# Fitting a minibinder to a strand of a DUF7718 protein

A phenylalanine lies between a glutamate and an arginine on the first β-strand of the target, a DUF7718 domain-containing protein from a Chloroflexota bacterium. The site combines this strand with neighboring strands, a loop and a helix.

Target sequence: MRHVEFRRLLEDNIALRVEFDSERGRIIHFVAQLECQFDDDETWIAVVRYDTAHGYAHRDTMHPHQREEKTRMTMQDYNEAFTMAVNDIVGRRREYYRRYETWLKK

Starting binder, 82 residues: RELTMVEFAEAFFERAGYEVTSKTSPDKTELTARHPDGDEYVFFLPNDPEANRFSSATQAIMVFAFMGFKGYEPIIEELLRQ

Backbone model:
Amino acid sequence: MRHVEFRRLLEDNIALRVEFDSERGRIIHFVAQLECQFDDDETWIAVVRYDTAHGYAHRDTMHPHQREEKTRMTMQDYNEAFTMAVNDIVGRRREYYRRYETWLKK
Amino acid sequence: RELTMVEFAEAFFERAGYEVTSKTSPDKTELTARHPDGDEYVFFLPNDPEANRFSSATQAIMVFAFMGFKGYEPIIEELLRQ
Repeated sequence: MRHVEFRRLLEDNIALRVEFDSERGRIIHFVAQLECQFDDDETWIAVVRYDTAHGYAHRDTMHPHQREEKTRMTMQDYNEAFTMAVNDIVGRRREYYRRYETWLKK
Repeated sequence: RELTMVEFAEAFFERAGYEVTSKTSPDKTELTARHPDGDEYVFFLPNDPEANRFSSATQAIMVFAFMGFKGYEPIIEELLRQ
């Protein structure tokens, strides 16, 4: 079984954190998380997380003032789910940033 | 001799045009790969000899494929021939 962990800086205040275990070319479990810094705060805050913590792939949408939302991903194959998760985070990073920033100001 | 995961990652990113630096602690090596266009990766690799080695070419390919790295196959093949 192979463990991989890396962090990719997408923009000065936006990062992707990835962690997965794999066996024979197949992902056993993963985390793909968008982390952001807001205003002058140096703290990195989790904004969106894709993971397999409950035995299936899902997305957690973080919210500063209320409970996170869980959305189950439709694909069963973790390799496909992981690829989609990374592409979503990278492609929508600024949209996710602005949405969370708006919620923070409430 | 076989390359460690740290040595393999360093060679890979250098061949891909990244500037590589590392910071080693007793348990792990933190490898930073920065490209002039602003792309940056930070890897957390174990120092343990048993854990710090790819078991096959397939395993190495899978790790770098999941990073979404375009054009990784020829680089990996070159490094594994050594």

The binder's third strand pairs with the target strand around that phenylalanine, Phe6, while its second helix lies across the adjoining surface. All structures and outcomes here are computed predictions of the interface, not measurements. Each mutant carries several binder swaps, made on the running best and compared with it.

## 1. Positions 40, 41 and 62

The mutant p.Glu40Val/p.Tyr41Trp/p.Met62Leu is predicted to bind more tightly than the start and becomes the running best. Val40 keeps the backbone hydrogen bond to target Leu9, and Trp41 offers target Phe6 and Arg8 a broader ring. These gains in nonpolar surface may outweigh a retreat on the helix, where Leu62 leaves target Ser22 and only grazes Gly25.

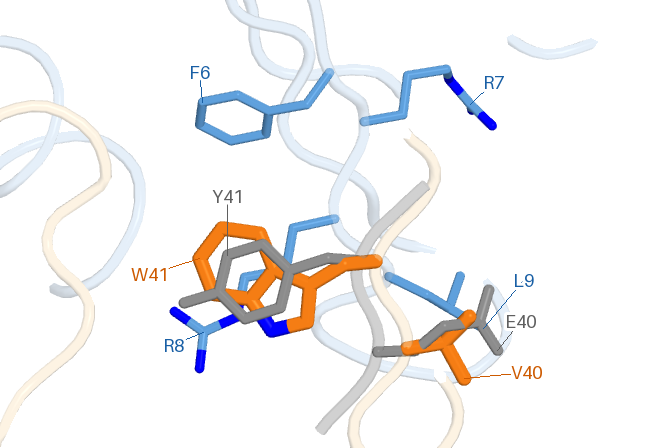
Close-up of p.Tyr41Trp/p.Glu40Val by target Phe6, Arg7, Arg8 and Leu9, with old side chains gray, new ones orange and target residues blue. Only one of the repeated predictions is pictured each time, with dashes for its possible hydrogen bonds; the text goes by what most predictions agree on, which may be fewer bonds.

## 2. Positions 41, 44 and 54

With p.Trp41Leu/p.Phe44Leu/p.Phe54His, the binder scores far below the running best and cannot be placed reliably. The original rings cover target Phe6 and Arg8 (Trp41), Glu5 through Arg7 (Phe44), and Arg2 (Phe54). Smaller side chains plausibly leave that surface underfilled.

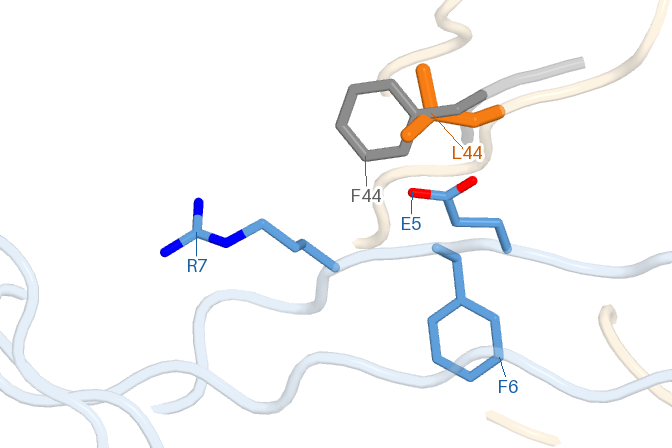
The p.Phe44Leu swap, laid onto the earlier pose, by target Glu5, Phe6 and Arg7.

## 3. Positions 40, 63 and 66

The combination p.Val40Glu/p.Val63Ala/p.Phe66Tyr is predicted to bind far worse, with no dependable pose. Glu40 restores a charge beside target Leu9, and Ala63 shortens the side chain that meets target Val4. Tyr66 adds a hydroxyl that may be costly to bury among target Phe20, Ile27 and Phe82.

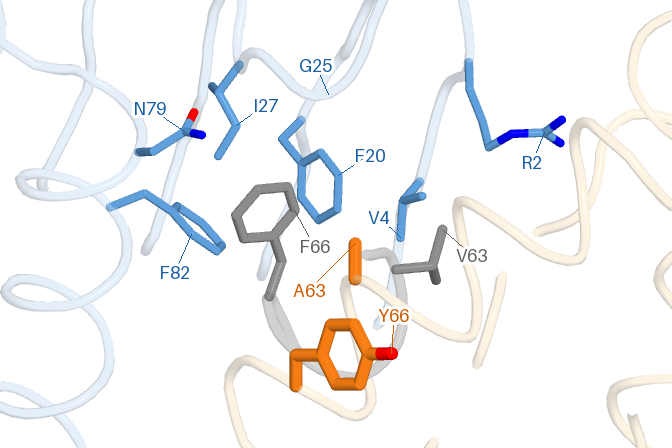
The p.Phe66Tyr/p.Val63Ala swaps, laid onto the earlier pose, near target Val4, Phe20, Ile27 and Phe82.

## 4. Positions 39, 44 and 54

For p.Asp39Glu/p.Phe44Met/p.Phe54Arg, predicted binding is far weaker and the placement uncertain. Glu39 lengthens the acid that pairs with target Arg8, Met44 removes a ring from the strand, and Arg54 puts positive charge where phenylalanine meets target Arg2. Repulsion is one possible cause.

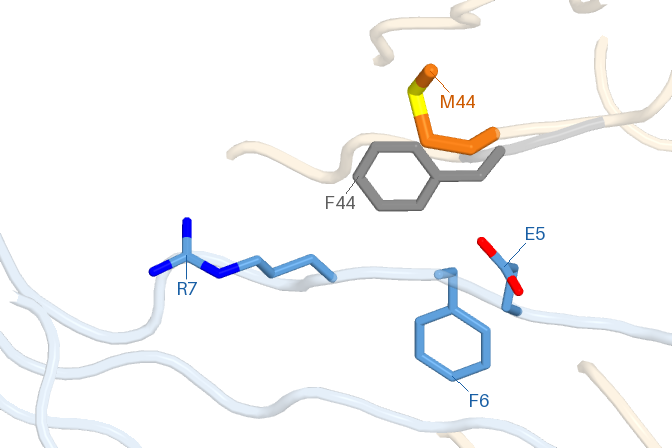
The p.Phe44Met swap by target Glu5, Phe6 and Arg7.

## 5. Positions 28 and 42

The pair p.Lys28Arg/p.Val42Ile scores above the running best and is carried forward. Arg28, on the second strand, just reaches target Glu5, with which lysine makes no lasting contact. Ile42 keeps the backbone bond to target Arg7 and the β-branching that suits a strand. These small changes explain the gain only partly.

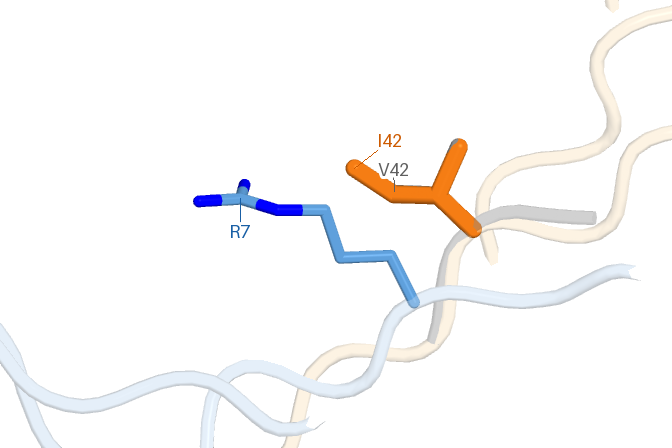
The p.Val42Ile swap by target Arg7.

## 6. Positions 42, 44 and 51

The mutant p.Ile42Phe/p.Phe44Thr/p.Ala51Val is predicted to bind far more weakly. Backbone bonds survive at all three positions and Phe42 leans on target Arg7, but Thr44 loses target Phe6. The binder shifts, parting from target Val4 and Ile27 along its helix. Strand pairing alone appears insufficient.

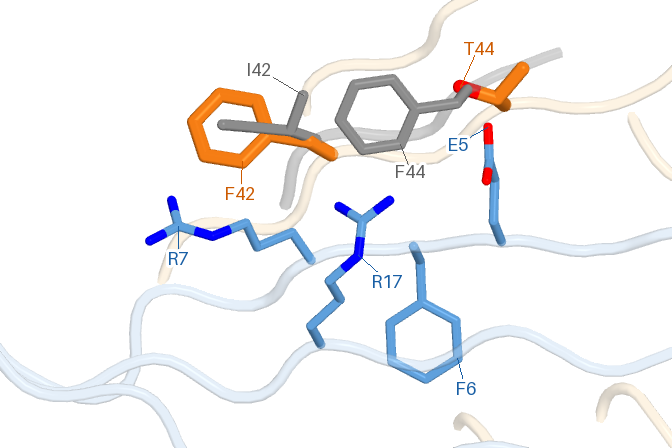
The p.Phe44Thr/p.Ile42Phe swaps by target Glu5, Phe6, Arg7 and Arg17.

## 7. Positions 49, 55 and 59

With p.Pro49Glu/p.Ser55Glu/p.Gln59Val, the binder is predicted to bind far more tightly, giving a new running best. Glu55 lies against target Arg2, which serine only brushes, and Val59 trades a hydrogen bond to that arginine for nonpolar contact. Glu49 has no steady partner here, though added negative charge should suit this basic patch. Elsewhere, binder Arg28 forms a salt bridge with target Glu5 and Val63 reaches target Phe6 and Phe20, while binder Arg53 and Phe54 release Arg2.

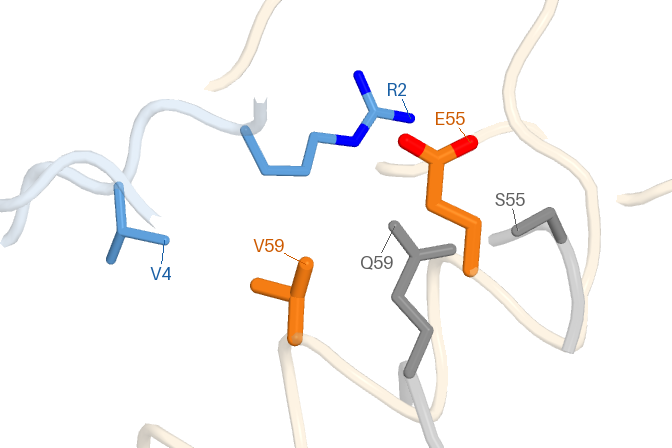
The p.Gln59Val/p.Ser55Glu swaps by target Arg2 and Val4, with the old binder laid onto the new pose.

## 8. Positions 66 and 67

The pair p.Phe66Ala/p.Met67Gln scores below the running best. Ala66 gives up the ring's contacts with target Ile27, Asn79, Phe82 and Thr83. Gln67 exchanges methionine's nonpolar partners, target Phe6, Leu16 and Val86, for hydrogen bonds to Arg8 and Asn87. The pose moves and binder Arg28 loses its salt bridge, so the new bonds seem poor compensation.

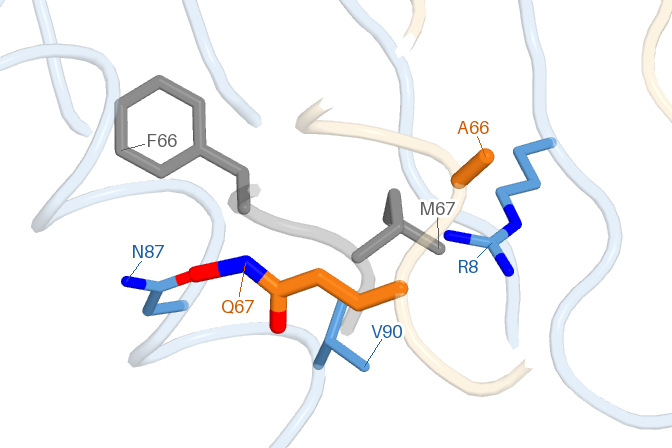
The p.Met67Gln/p.Phe66Ala swaps by target Arg8, Asn87 and Val90, with the old binder laid onto the new pose.

## 9. Positions 63, 66 and 74

The mutant p.Val63Ile/p.Phe66Ala/p.Pro74Glu is predicted to bind better and becomes the running best. Ile63 adds target Val4 to its contacts with Phe6 and Phe20. Ala66 stays against target Phe82 and Thr83, while Glu74 has no steady partner. The ring at 66 is thus dispensable here, which points suspicion at Gln67 in mutant 8.

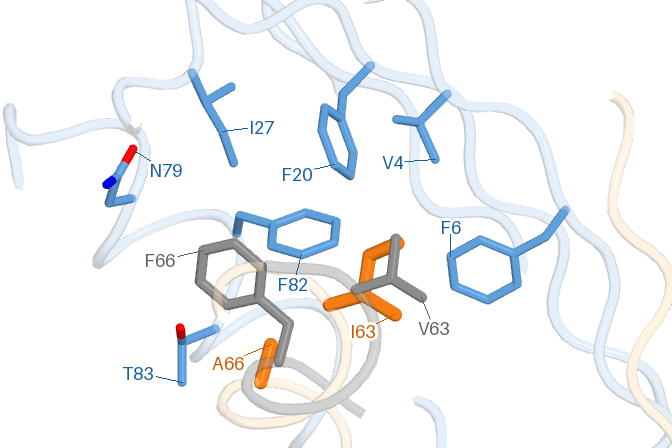
The p.Phe66Ala/p.Val63Ile swaps near target Val4, Phe6, Phe20, Phe82 and Thr83.

## 10. Positions 44, 56 and 58

The combination p.Phe44Met/p.Ser56Asn/p.Thr58Leu scores above the running best and replaces it. Met44 keeps phenylalanine's backbone bond and contact with target Glu5, so methionine is tolerated in this setting. Asn56 gains a hydrogen bond to target Arg2, and Leu58 settles onto target Arg24 and Gly25, which threonine only skims. Binder Pro46 and Glu49 engage target His3 and Leu62 reaches target Ile27, although Glu55 loses a salt bridge with Arg2.

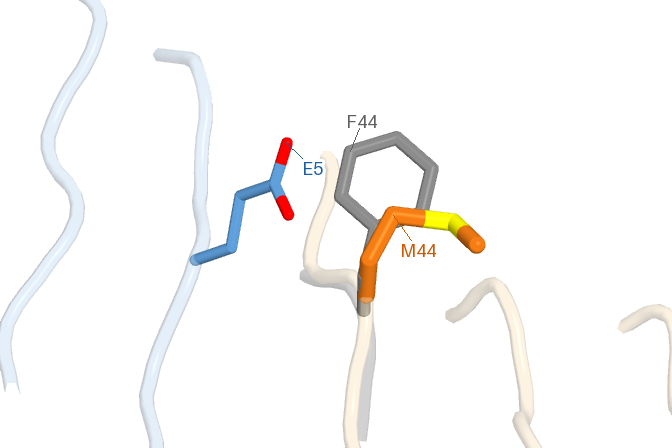
The p.Phe44Met swap by target Glu5.

## 11. Positions 39, 49 and 55

For p.Asp39Asn/p.Glu49Arg/p.Glu55His, predicted binding is far worse. Asn39 reduces the salt bridge with target Arg8 to a hydrogen bond. Arg49 loses glutamate's salt bridge with target Arg2 and its bond to the His3 backbone, though His55 still touches Arg2. Stripping acids from an arginine-rich surface probably accounts for the drop.

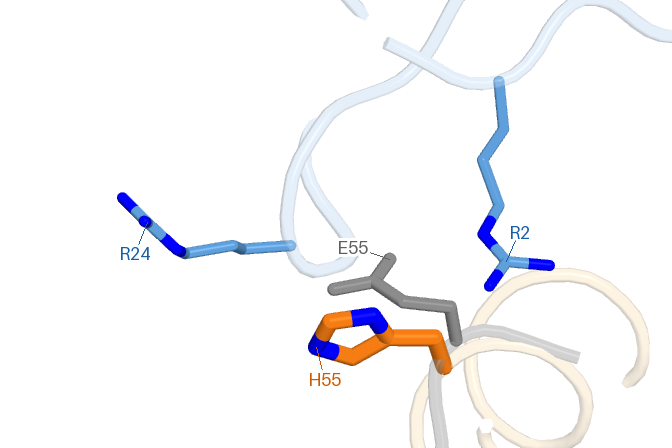
The p.Glu55His swap by target Arg2 and Arg24.

## 12. Positions 39, 40 and 43

The mutant p.Asp39Pro/p.Val40Ala/p.Phe43His scores far below the running best. Pro39 cannot form the salt bridge with target Arg8, Ala40 loses the backbone bond to target Leu9, and the more polar His43 keeps target Phe6 but loses Val4. Contacts with target His3 also vanish, suggesting that both ends of the strand loosen.

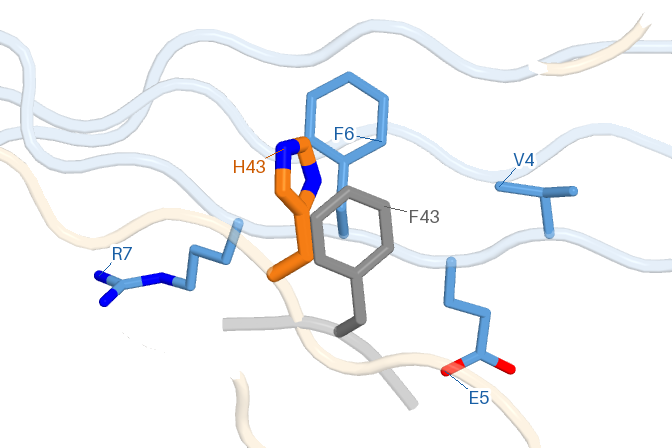
The p.Phe43His swap by target Val4, Glu5, Phe6 and Arg7.

## 13. Positions 43, 44 and 62

With p.Phe43Arg/p.Met44Phe/p.Leu62Arg, the binder is predicted to bind far more weakly. Arg43 abandons target Val4 and Phe6 for a salt bridge and backbone bond with Glu5, while Phe44 moves to Val4. The strand apparently slips out of register, losing its bonds to target Arg8 and Leu9. Arg62 hydrogen-bonds to target Gly25 and Asn79 but brings charge among Phe20, Ile27 and Phe82.

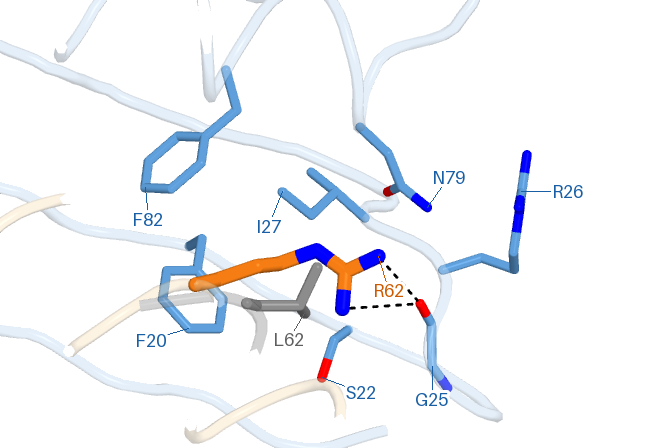
The p.Leu62Arg swap near target Phe20, Gly25, Ile27, Asn79 and Phe82.

## 14. Positions 39, 45 and 55

The combination p.Asp39Tyr/p.Leu45Val/p.Glu55Lys scores far below the running best and yields no trustworthy pose. Tyr39 removes the charge partner of target Arg8, and Lys55 may repel target Arg2. Leu45 only grazes target His3 and Val4, making its swap a less obvious cause.

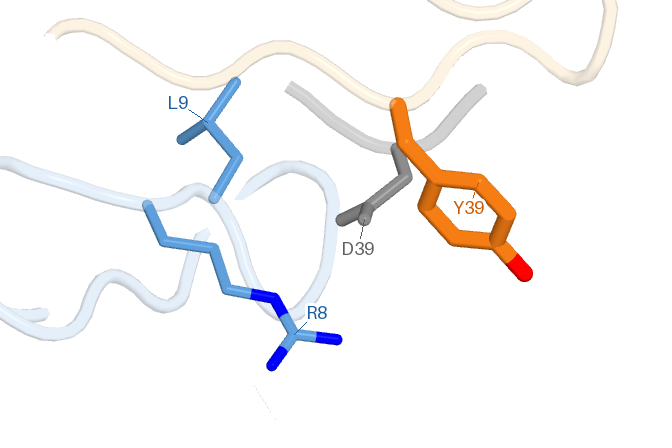
The p.Asp39Tyr swap by target Arg8 and Leu9.

## 15. Positions 5, 39 and 55

The mutant p.Met5Ser/p.Asp39Glu/p.Glu55Pro is predicted to bind far worse, and its position is unresolved. Ser5 replaces a marginal contact with target Arg2, while Pro55 removes an acid beside that arginine and may distort the helix. Glu39 keeps its charge, but its length may suit target Arg8 poorly.

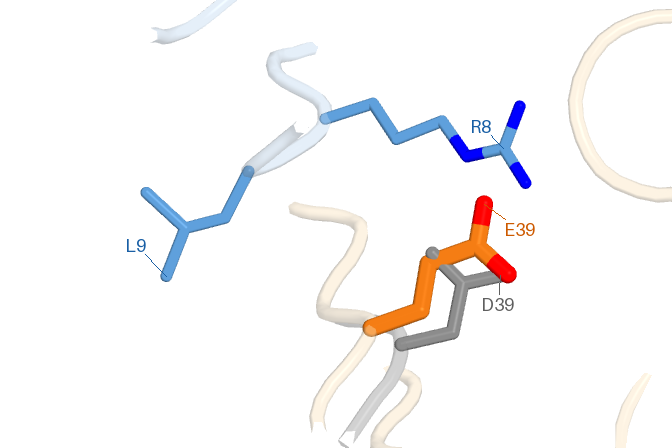
The p.Asp39Glu swap, laid onto the earlier pose, by target Arg8 and Leu9.

## 16. Positions 41 and 52

For p.Trp41Gln/p.Asn52Gln, predicted binding is far weaker, with no reliable placement. Asn52 hardly meets target Arg2, whereas Trp41 covers target Phe6 and Arg8. As in mutant 2, losing that ring is a likely contributor.

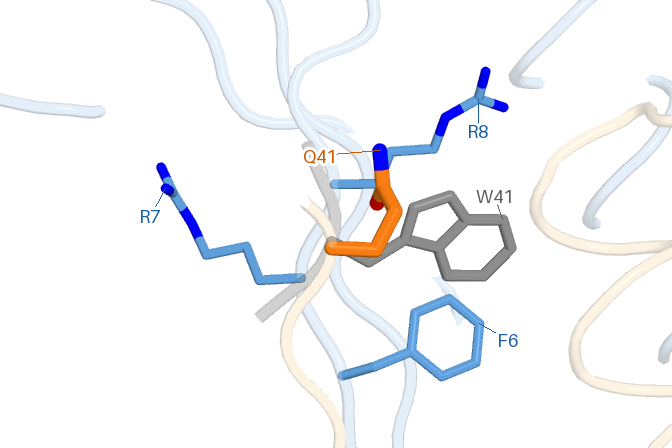
The p.Trp41Gln swap by target Phe6, Arg7 and Arg8.

## 17. Positions 49, 58 and 62

The mutant p.Glu49Asp/p.Leu58Arg/p.Leu62Thr scores about level with the running best, which stays. Asp49 touches target Arg2 but loses the salt bridge and the bond to His3. Arg58 keeps target Arg24 and Gly25 despite the like charge, and Thr62 holds target Phe20 and Ile27 while trading Gly25 for Phe82. The contacts do not show why the losses cost so little.

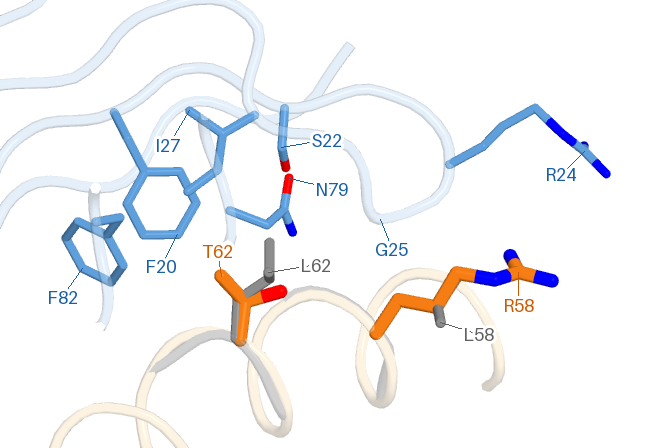
The p.Leu62Thr/p.Leu58Arg swaps near target Phe20, Arg24, Gly25, Ile27 and Phe82.

## What the target wants

The overall best is mutant 10, which also inherits the swaps of mutants 1, 5, 7 and 9. It has a confidently modelled interface and is predicted to bind far better than the start.

Final sequence: RELTMVEFAEAFFERAGYEVTSKTSPDRTELTARHPDGDVWIFMLPNDEEANRFENALVAILIFAAMGFKGYEEIIEELLRQ

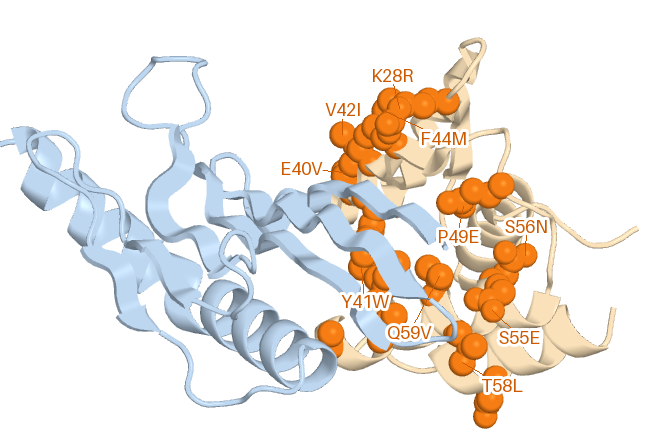
The final complex, with the target pale blue, the binder pale orange and side chains that differ from the start as orange spheres.

Although no swap is tested alone, the predictions favor a strand held in register, with binder positions 40, 42 and 44 bonded to the backbone of target Leu9, Arg7 and Glu5. Aromatic rings at 41 and 43 cover target Phe6. Nonpolar helix residues at 59, 62, 63 and 67 meet the patch formed by target Phe6, Leu16, Phe20, Ile27 and Val86, and alanine suffices at 66.

Around this core, they favor complementary polar groups: binder Asp39 for target Arg8, Arg28 for target Glu5, and acids at 49 and 55 with Asn56 for target Arg2. Positions 58 and 62 allow some latitude. The changes to avoid are those found in poorly scoring mutants: replacing Asp39, even with glutamate, removing the ring at 41, putting polar side chains at 43 or 67, and adding positive charge near target Arg2.